# Mutating a minibinder against a cyclic nucleotide-binding domain protein

The target was a cyclic nucleotide-binding domain-containing protein from the Terrabacteria group, possibly a single domain of it: MAATAELGQDERMELLRGVRLFHGVGDEDLATIAAKANEVSFDPGRTIVRQGEVGTGFFMIVSGIARVVRDGETLSRLGPGEFFGELSLLDGQPRIANVVAEEPTTCLALASWDFEAILASEPGVALAVLRGVARRLRSVSEDHRH

The starting design was a 72-residue minibinder: MKFLIKEYYKYLDKLIYYINRGNVKKAKKSFRLLEKYYFGIFKKDPSYDNQEMDVMFLLAKRFFEKFIKESQ

Backbone model:
């Protein structure tokens, strides 16, 4: 079972500042995210999101490494400041890959209902997610041309 | 197994919907069914490994309990 921690607002703010995705995001926007985010940790080898399942979590890596695996093949690795899980929340489709903790990995997690509310009310966060999605899409397009 | 997972997400959605509408009775029913299907998945396949499902259940339970406390 995944572990969740009951952290104070200031502690969540500090962890969130360590997430590269939010570099340059103002303290008011970070406070909103921190109020809704939950710290979760995963042991090595655990499947955080499972390929083929419809998921409801958005995950931001604070520490550790997660491996992106599709049909048994490692496609990439995600480290601190990176995020995953956004596609299923944005389009409602099944997870396209497994994301597996390669080492002890800590994430800040947002449930889909909080993620949607944050995107609707916080333009700075929405832009940061859009930039991250765009970078990922560009990488995927280059890979799939072969 | 796909049925149980589908029902889990169905009642997760219903739970959130009824909490947001302030419907205590239907939120309680939705949570009971969410819980039933959550444990049903792991009862059927104890080796099933999808950690976000555990995380989302815990977050949904926290959200529900807060809603019930505030509704009293």
């Amino acid at each position: 079972m995944a572990a969740t921690a009951e952290l104070g607002q200031d502690e969540r703010m500090e962890l969130l500042r360590g997430v590269r995705l939010f570099h340059g995001v103002g303290d008011e926007d970070l406070a909103t995210i921190a109020a809704k985010a939950n710290e979760v940790s995963f042991d090595p080898g655990r499947t955080i999101v499972r390929q083929g399942e419809v998921g409801t979590g958005f995950f931001m890596i604070v520490s550790g490494i997660a491996r992106v695996v599709r049909d048994g093949e490692t496609l990439s690795r995600l480290g601190p400041g990176e995020f995953f899980g956004e596609l299923s929340l944005l389009d409602g489709q099944p997870r396209i890959a497994n994301v597996v903790a390669e080492e002890p990995t800590t994430c800040l997690a947002l449930a889909s209902w909080d993620f949607e509310a944050i995107l609707a009310s916080e333009p700075g966060v929405a832009l940061a997610v859009l930039r991250g999605v765009a970078r990922r899409l560009r990488s995927v397009s280059e890979d799939h041309r072969h | 197994m796909k049925f149980l997972i589908k029902e889990y997400y169905k009642y997760l959605d219903k739970l959130i919907y009824y909490i947001n509408r302030g419907n205590v009775k239907k939120a309680k029913k939705s949570f009971r069914l969410l819980e039933k299907y959550y444990f049903g998945i792991f009862k059927k396949d104890p080796s099933y490994d999808n950690q976000e499902m555990d995380v989302m259940f815990l977050l949904a339970k926290r959200f529900f309990e807060k809603f019930i406390k505030e509704s009293q």

The site on the target combined loops (Gly45 to Arg50, Glu53 to Thr56, and Arg95), a strand surface including Asn38, Val40, Phe42, Gly57, Phe59 and Ala111, and the helical residue Trp113. The binder approached it with helix 1, helix 3 and the loop leading into helix 3.

All structures and outcomes here were computed from predictions of the interface, and none was measured. Each trial made one mutation in the current lead, initially the starting design, and was compared with that lead.

## Trial 1: F3Y

F3Y, in binder helix 1, was predicted to stabilize the complex and was carried forward. Neither phenylalanine nor tyrosine made a lasting contact with the target here. Binder Leu59 gained packing against target Ala111, but the contacts did not explain how a distant hydroxyl group helped.

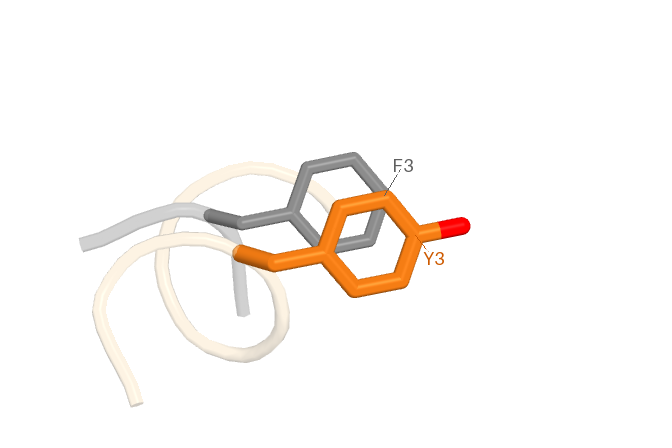
Close-up of F3Y, with no target residue near enough to draw; close-ups show the old side chain in gray, the new one in orange and target residues in blue. Each close-up shows one of several predicted models, with close polar atoms joined by dashes; a bond that most other predictions lack is treated as absent in the text.

## Trial 2: E52Q

In helix 3, E52Q was predicted to destabilize the complex greatly. Binder Glu52 had formed a salt bridge with target Arg95, packed against Val49 and Phe59, and hydrogen-bonded to the backbone of Ile48, Thr56 and Gly57. The variant could not be placed reliably. Glutamine has nearly the same shape but no charge, which suggested that the carboxylate mattered.

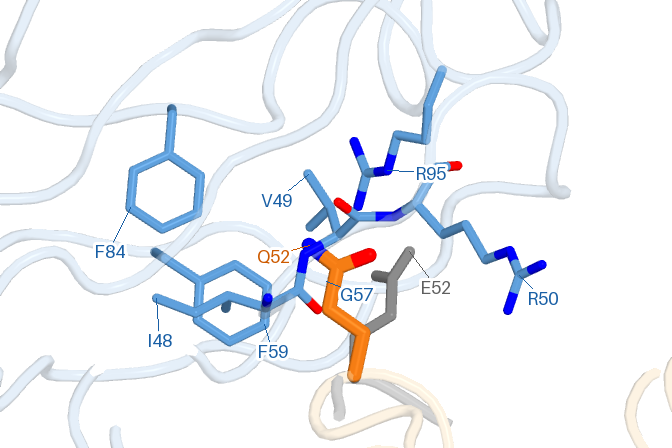
E52Q overlaid on the earlier design's pose, near target Ile48, Val49, Gly57, Phe59 and Arg95.

## Trial 3: R62A

R62A, further along helix 3, was predicted to diminish binding sharply. Binder Arg62 had hydrogen-bonded to target Asn38, and with alanine the docking became uncertain. That bond may have contributed, but removing a long, charged side chain could also have affected the binder itself.

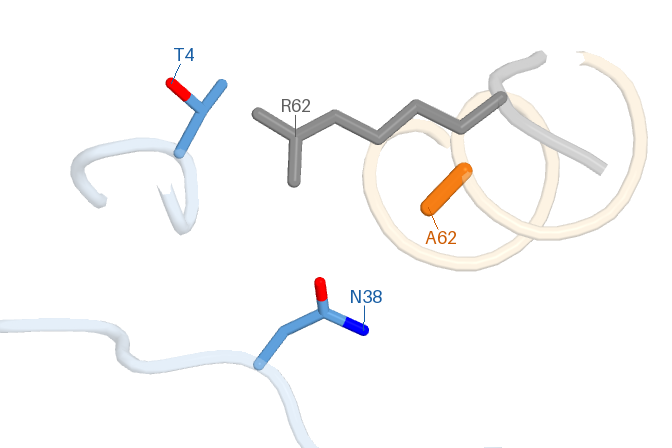
R62A beside target Thr4 and Asn38.

## Trial 4: E52L

With E52L, predicted binding fell steeply, and no trustworthy arrangement emerged. Leucine could in principle pack against target Val49 and Phe59, but its side chain can neither pair with Arg95 nor accept hydrogen bonds. Nonpolar packing alone was apparently insufficient at this helix 3 position.

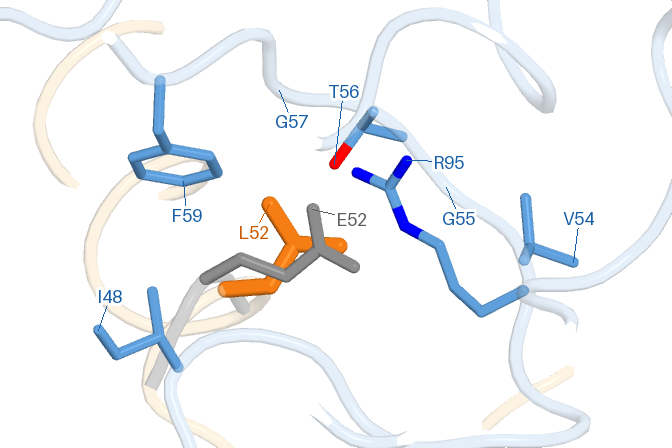
E52L superimposed on the earlier design's pose, among target Ile48, Thr56, Gly57, Phe59 and Arg95.

## Trial 5: D49K

The loop mutation D49K was predicted to destabilize the complex severely. Binder Asp49 had rested against target Thr47, hydrogen-bonding to its side chain and backbone. The lysine variant had no well-defined placement. Lysine cannot accept hydrogen bonds through its side chain, and its positive charge was probably unwelcome near target Arg46 and Arg50.

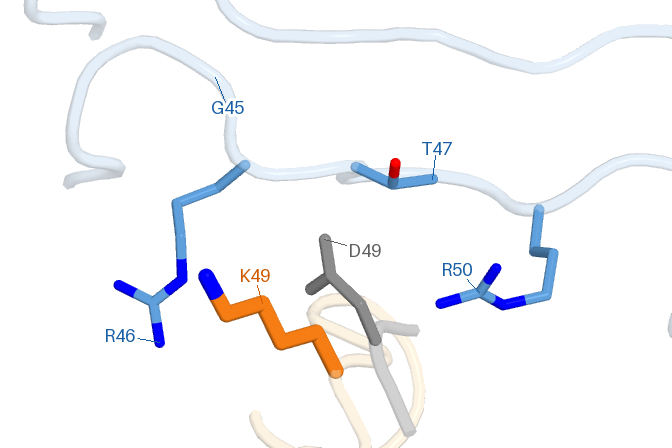
D49K with target Gly45, Arg46, Thr47 and Arg50.

## Trial 6: Q51F

Q51F, at the start of helix 3, brought a large predicted loss of binding. Binder Gln51 had nestled against target Phe42, Arg46, Thr47 and Ile48, with a main-chain hydrogen bond to Thr47. The variant's position was unresolved. A rigid ring may have fitted poorly where the flexible glutamine let the backbones meet.

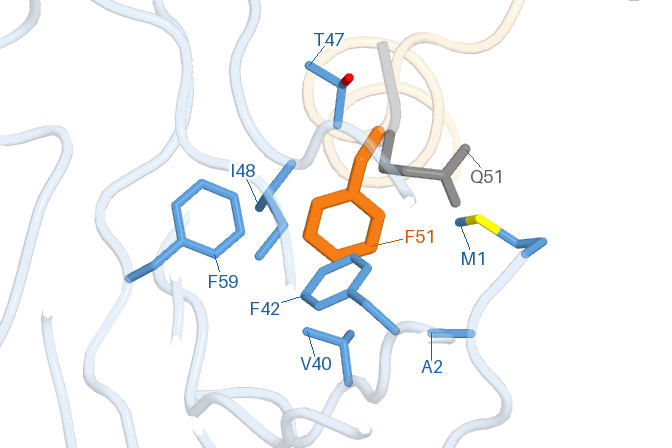
Q51F placed on the earlier design's pose, near target Val40, Phe42, Thr47 and Ile48.

## Trial 7: Q51N

Q51N was predicted to diminish binding, though less than phenylalanine had. It too lacked a dependable docking. Asparagine keeps the amide but is one methylene shorter, so it may have struggled to reach target Phe42 while its backbone paired with Thr47. Both length and shape seemed to matter.

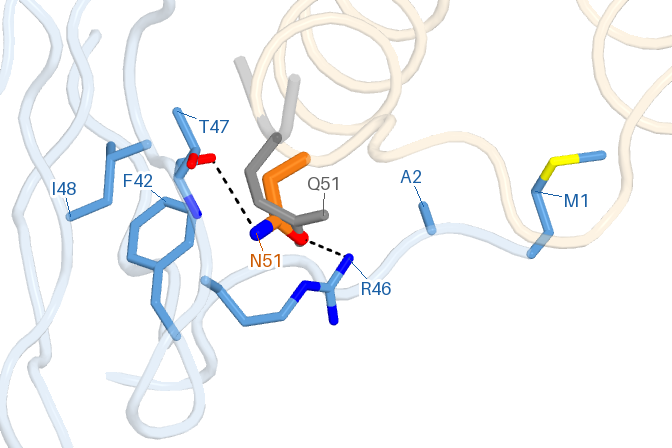
Q51N alongside target Phe42, Arg46, Thr47 and Ile48.

## Trial 8: Y9W

Y9W, in helix 1, left predicted stability about the same and was not retained. Like tyrosine, tryptophan hydrogen-bonded to the backbone of target Val54 and packed on Val54 and Thr56, and it also reached Gly55.

Elsewhere, binder Asp49 and Asn50 gained hydrogen bonds to target Arg50 and Glu53, respectively. Binder Glu52 touched target Gly55, while binder Leu59 lost target Ala111. Either aromatic side chain appeared adequate, and the added contacts brought no net benefit.

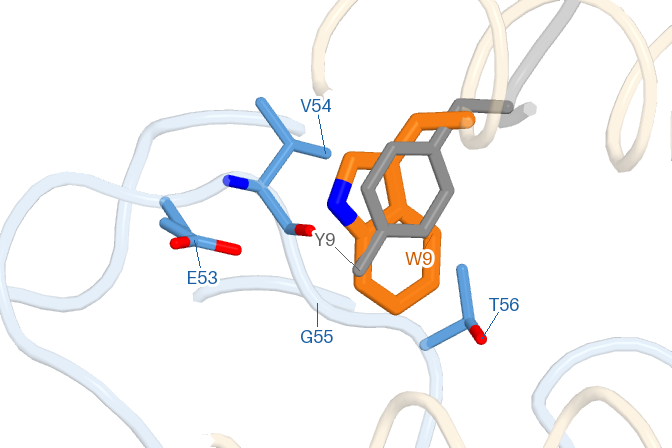
Y9W against target Glu53, Val54, Gly55 and Thr56.

## Trial 9: E52D

Shortening the helix 3 glutamate with E52D was predicted to destabilize the complex, although less drastically than glutamine or leucine. The binding geometry was again uncertain. Keeping the charge may have softened the loss, but aspartate was probably too short to engage both target Arg95 and the backbone at Thr56 and Gly57.

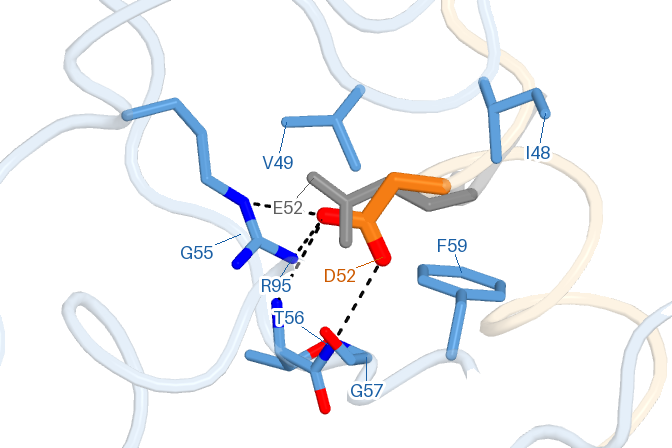
E52D among target Ile48, Val49, Thr56, Gly57, Phe59 and Arg95.

## Trial 10: Y48E

Y48E, in the binder's loop, was predicted to diminish binding greatly. Tyr48 had lain against target Arg50 and hydrogen-bonded to Glu53, whereas the variant could not be positioned with confidence. Glutamate might seem a natural partner for arginine, but it removed the broad ring and probably brought like charges together near target Glu53.

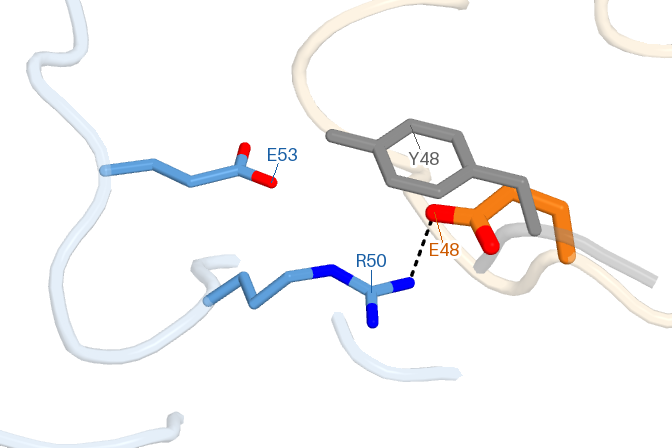
Y48E next to target Arg50 and Glu53.

## Trial 11: D54P

D54P, early in helix 3, was predicted to boost binding greatly and became part of the current lead. Binder Asp54 had only grazed target Met1, and proline made no persistent contact. Binder Met56 gained packing on target Phe59, while binder Gln51 lost its packing on target Ile48.

Proline restricts the backbone and is often tolerated in a helix's first turn, so it may have steadied the neighboring interface residues. The bond from binder Arg62 to target Asn38 also disappeared, suggesting that its loss alone did not explain R62A.

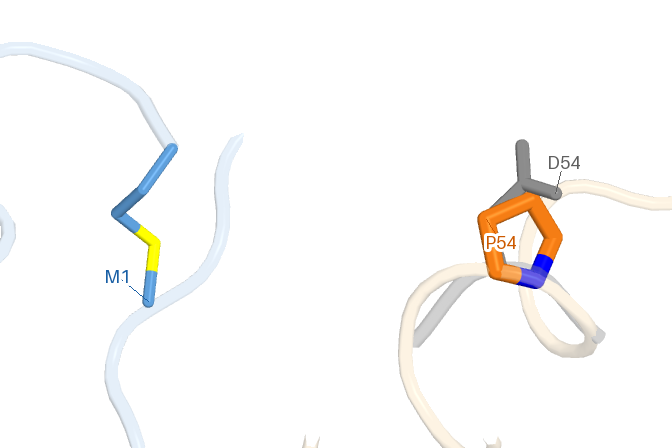
D54P with target Met1.

## Trial 12: F63V

A large destabilization of the complex was predicted for F63V, in helix 3. Binder Phe63 had packed against target Trp113, and the valine variant yielded no reliable model of the complex. Valine may have been too short to reach the indole ring, and its branching near the backbone is also unfavorable in helices.

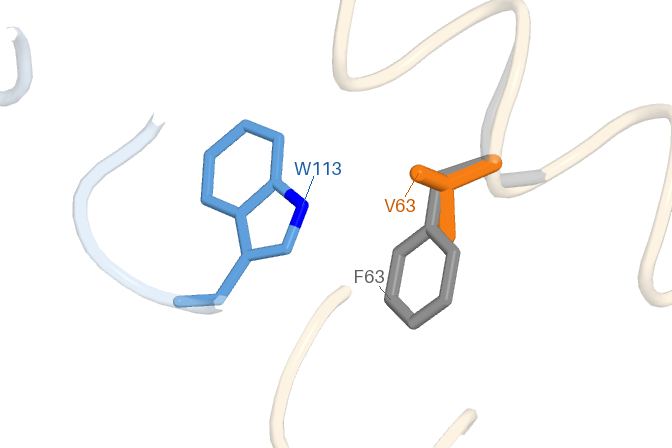
F63V overlaid on the earlier design's pose, beside target Trp113.

## Trial 13: L12K

L12K, in helix 1, made little difference to predicted binding and was set aside. Leucine had packed on target Thr56 and Trp113, and lysine kept only Trp113. Binder Glu52 gained a hydrogen bond to target Thr56, while binder Tyr9 lost its bond to the target's Val54 backbone. Lysine's methylene chain probably supplied enough nonpolar surface to stand in for leucine.

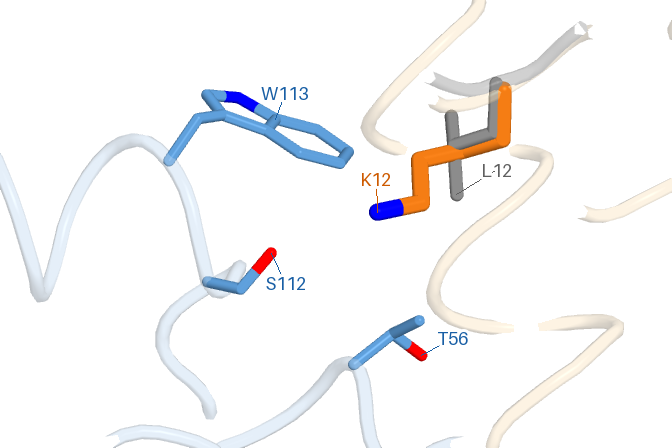
L12K near target Thr56, Ser112 and Trp113.

## Trial 14: E52R

Reversing the charge with E52R was predicted to destabilize the complex severely, and the binder's placement became unclear. Arginine probably repelled target Arg95. It also offered hydrogen-bond donors where the target's Thr56 and Gly57 backbone had been paired with an acceptor.

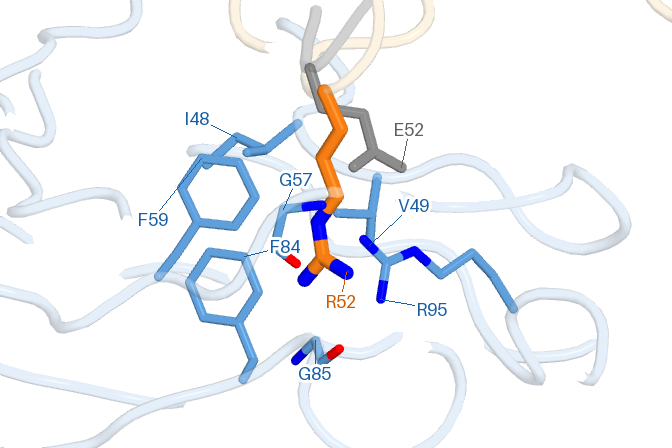
E52R set onto the earlier design's pose, among target Ile48, Val49, Gly57, Phe59 and Arg95.

## Trial 15: D49K

D49K, now made in the lead containing Pro54, was again predicted to diminish binding sharply. In this lead, binder Asp49 formed a salt bridge with target Arg46 as well as its bonds to Thr47. Lysine once more gave no credible docking, consistent with a poor match to this positively charged target loop.

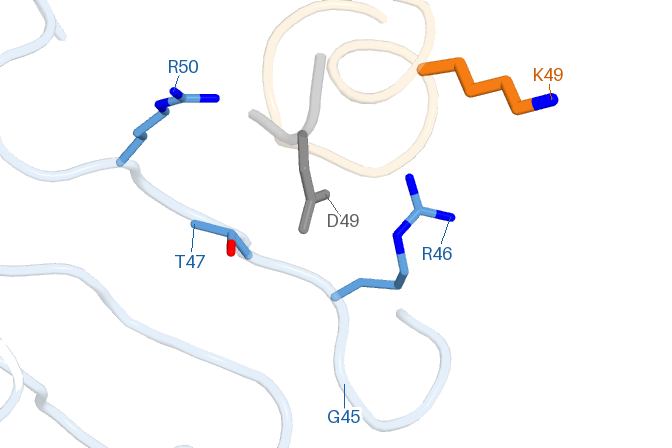
D49K superimposed on the earlier design's pose, with target Gly45, Arg46, Thr47 and Arg50.

## Trial 16: F63K

F63K was predicted to boost binding, and the current lead took on this helix 3 mutation. Lysine packed against target Trp113, as phenylalanine had, so the contacts did not explain the gain. Its long chain could lie along the indole, perhaps with a cation–π attraction. Taken with F63V, this suggested that reach mattered more than aromaticity.

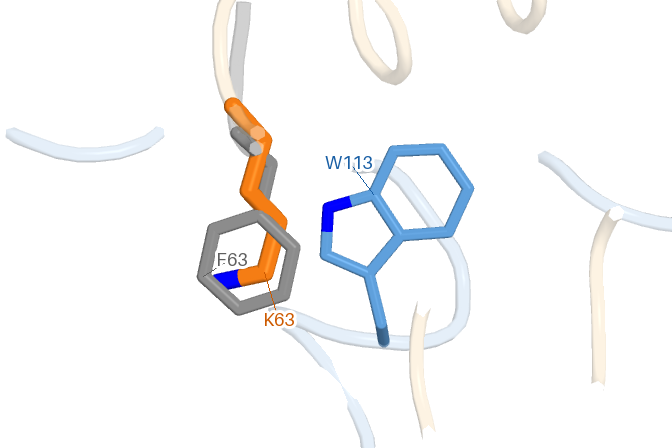
F63K against target Trp113.

## Trial 17: E52I

For E52I, the prediction was a greatly destabilized complex, with no convincing placement. Like leucine, isoleucine offered nothing polar to target Arg95 or the backbone at Thr56 and Gly57. Its branched shape may also have suited helix 3 poorly.

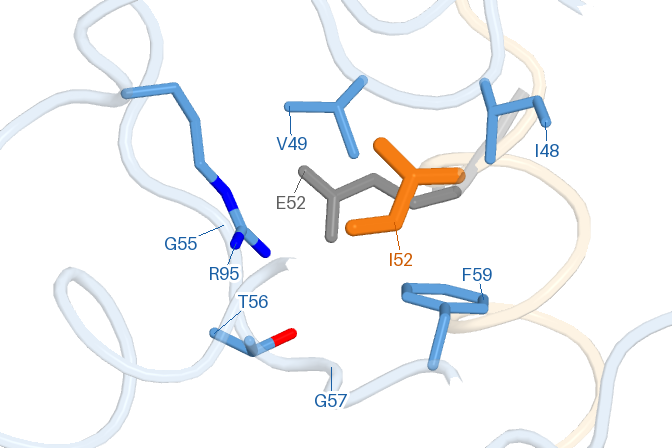
E52I surrounded by target Ile48, Val49, Thr56, Gly57, Phe59 and Arg95.

## Trial 18: D49Q

D49Q, in the binder's loop, was predicted to diminish binding substantially. Glutamine kept the hydrogen bond to the backbone of target Thr47, but lost the salt bridge with Arg46, the bond to Thr47's side chain and the packing on both. Binder Gln51 gained a main-chain bond to target Ile48, which did not compensate. Since a neutral replacement also fared poorly, aspartate's negative charge and compact size probably mattered in themselves.

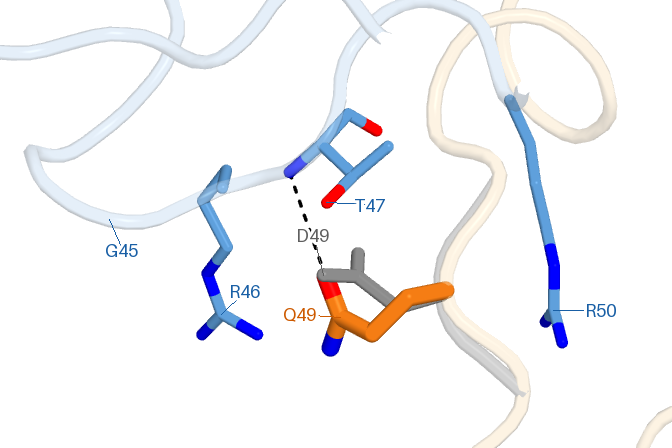
D49Q beside target Gly45, Arg46, Thr47 and Arg50.

## The final design

The best design carried F3Y, D54P and F63K: MKYLIKEYYKYLDKLIYYINRGNVKKAKKSFRLLEKYYFGIFKKDPSYDNQEMPVMFLLAKRKFEKFIKESQ

It was predicted to bind far better than the starting design, with a confidently modelled interface. Of its mutated residues, only Lys63 made steady contact with the target.

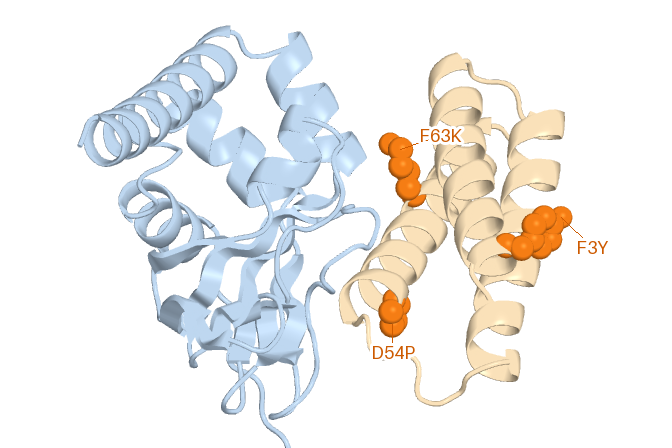
The whole final complex, with the target in pale blue, the binder in pale orange and the side chains that differ from the start as orange spheres.

## What this target wants from a binder

The predictions favored a precise polar core in the binder's loop and the start of helix 3. Glu52 paired with target Arg95 and the nearby backbone, and no replacement tried was tolerated. Asp49 supplied a short acid for target Arg46 and Thr47. Gln51 provided a slender side chain beside target Phe42, and Tyr48 a hydrogen-bonding ring for target Arg50 and Glu53.

Around this core, the predictions allowed more variety. Binder position 9 accepted tyrosine or tryptophan against target Val54 and Thr56. Target Trp113 suited leucine or lysine at binder position 12 and a long side chain at 63, preferably lysine. Binder Ile16, Val55, Met56, Leu59 and Ala60 added nonpolar packing, but were never varied. Away from direct contact, tyrosine at 3 and especially proline at 54 were favored.

The predictions argued against removing or reversing the charge at binder positions 49 and 52, or shortening the side chain at 51 or 52. They also disfavored phenylalanine at 51, glutamate at 48, alanine at 62 and valine at 63.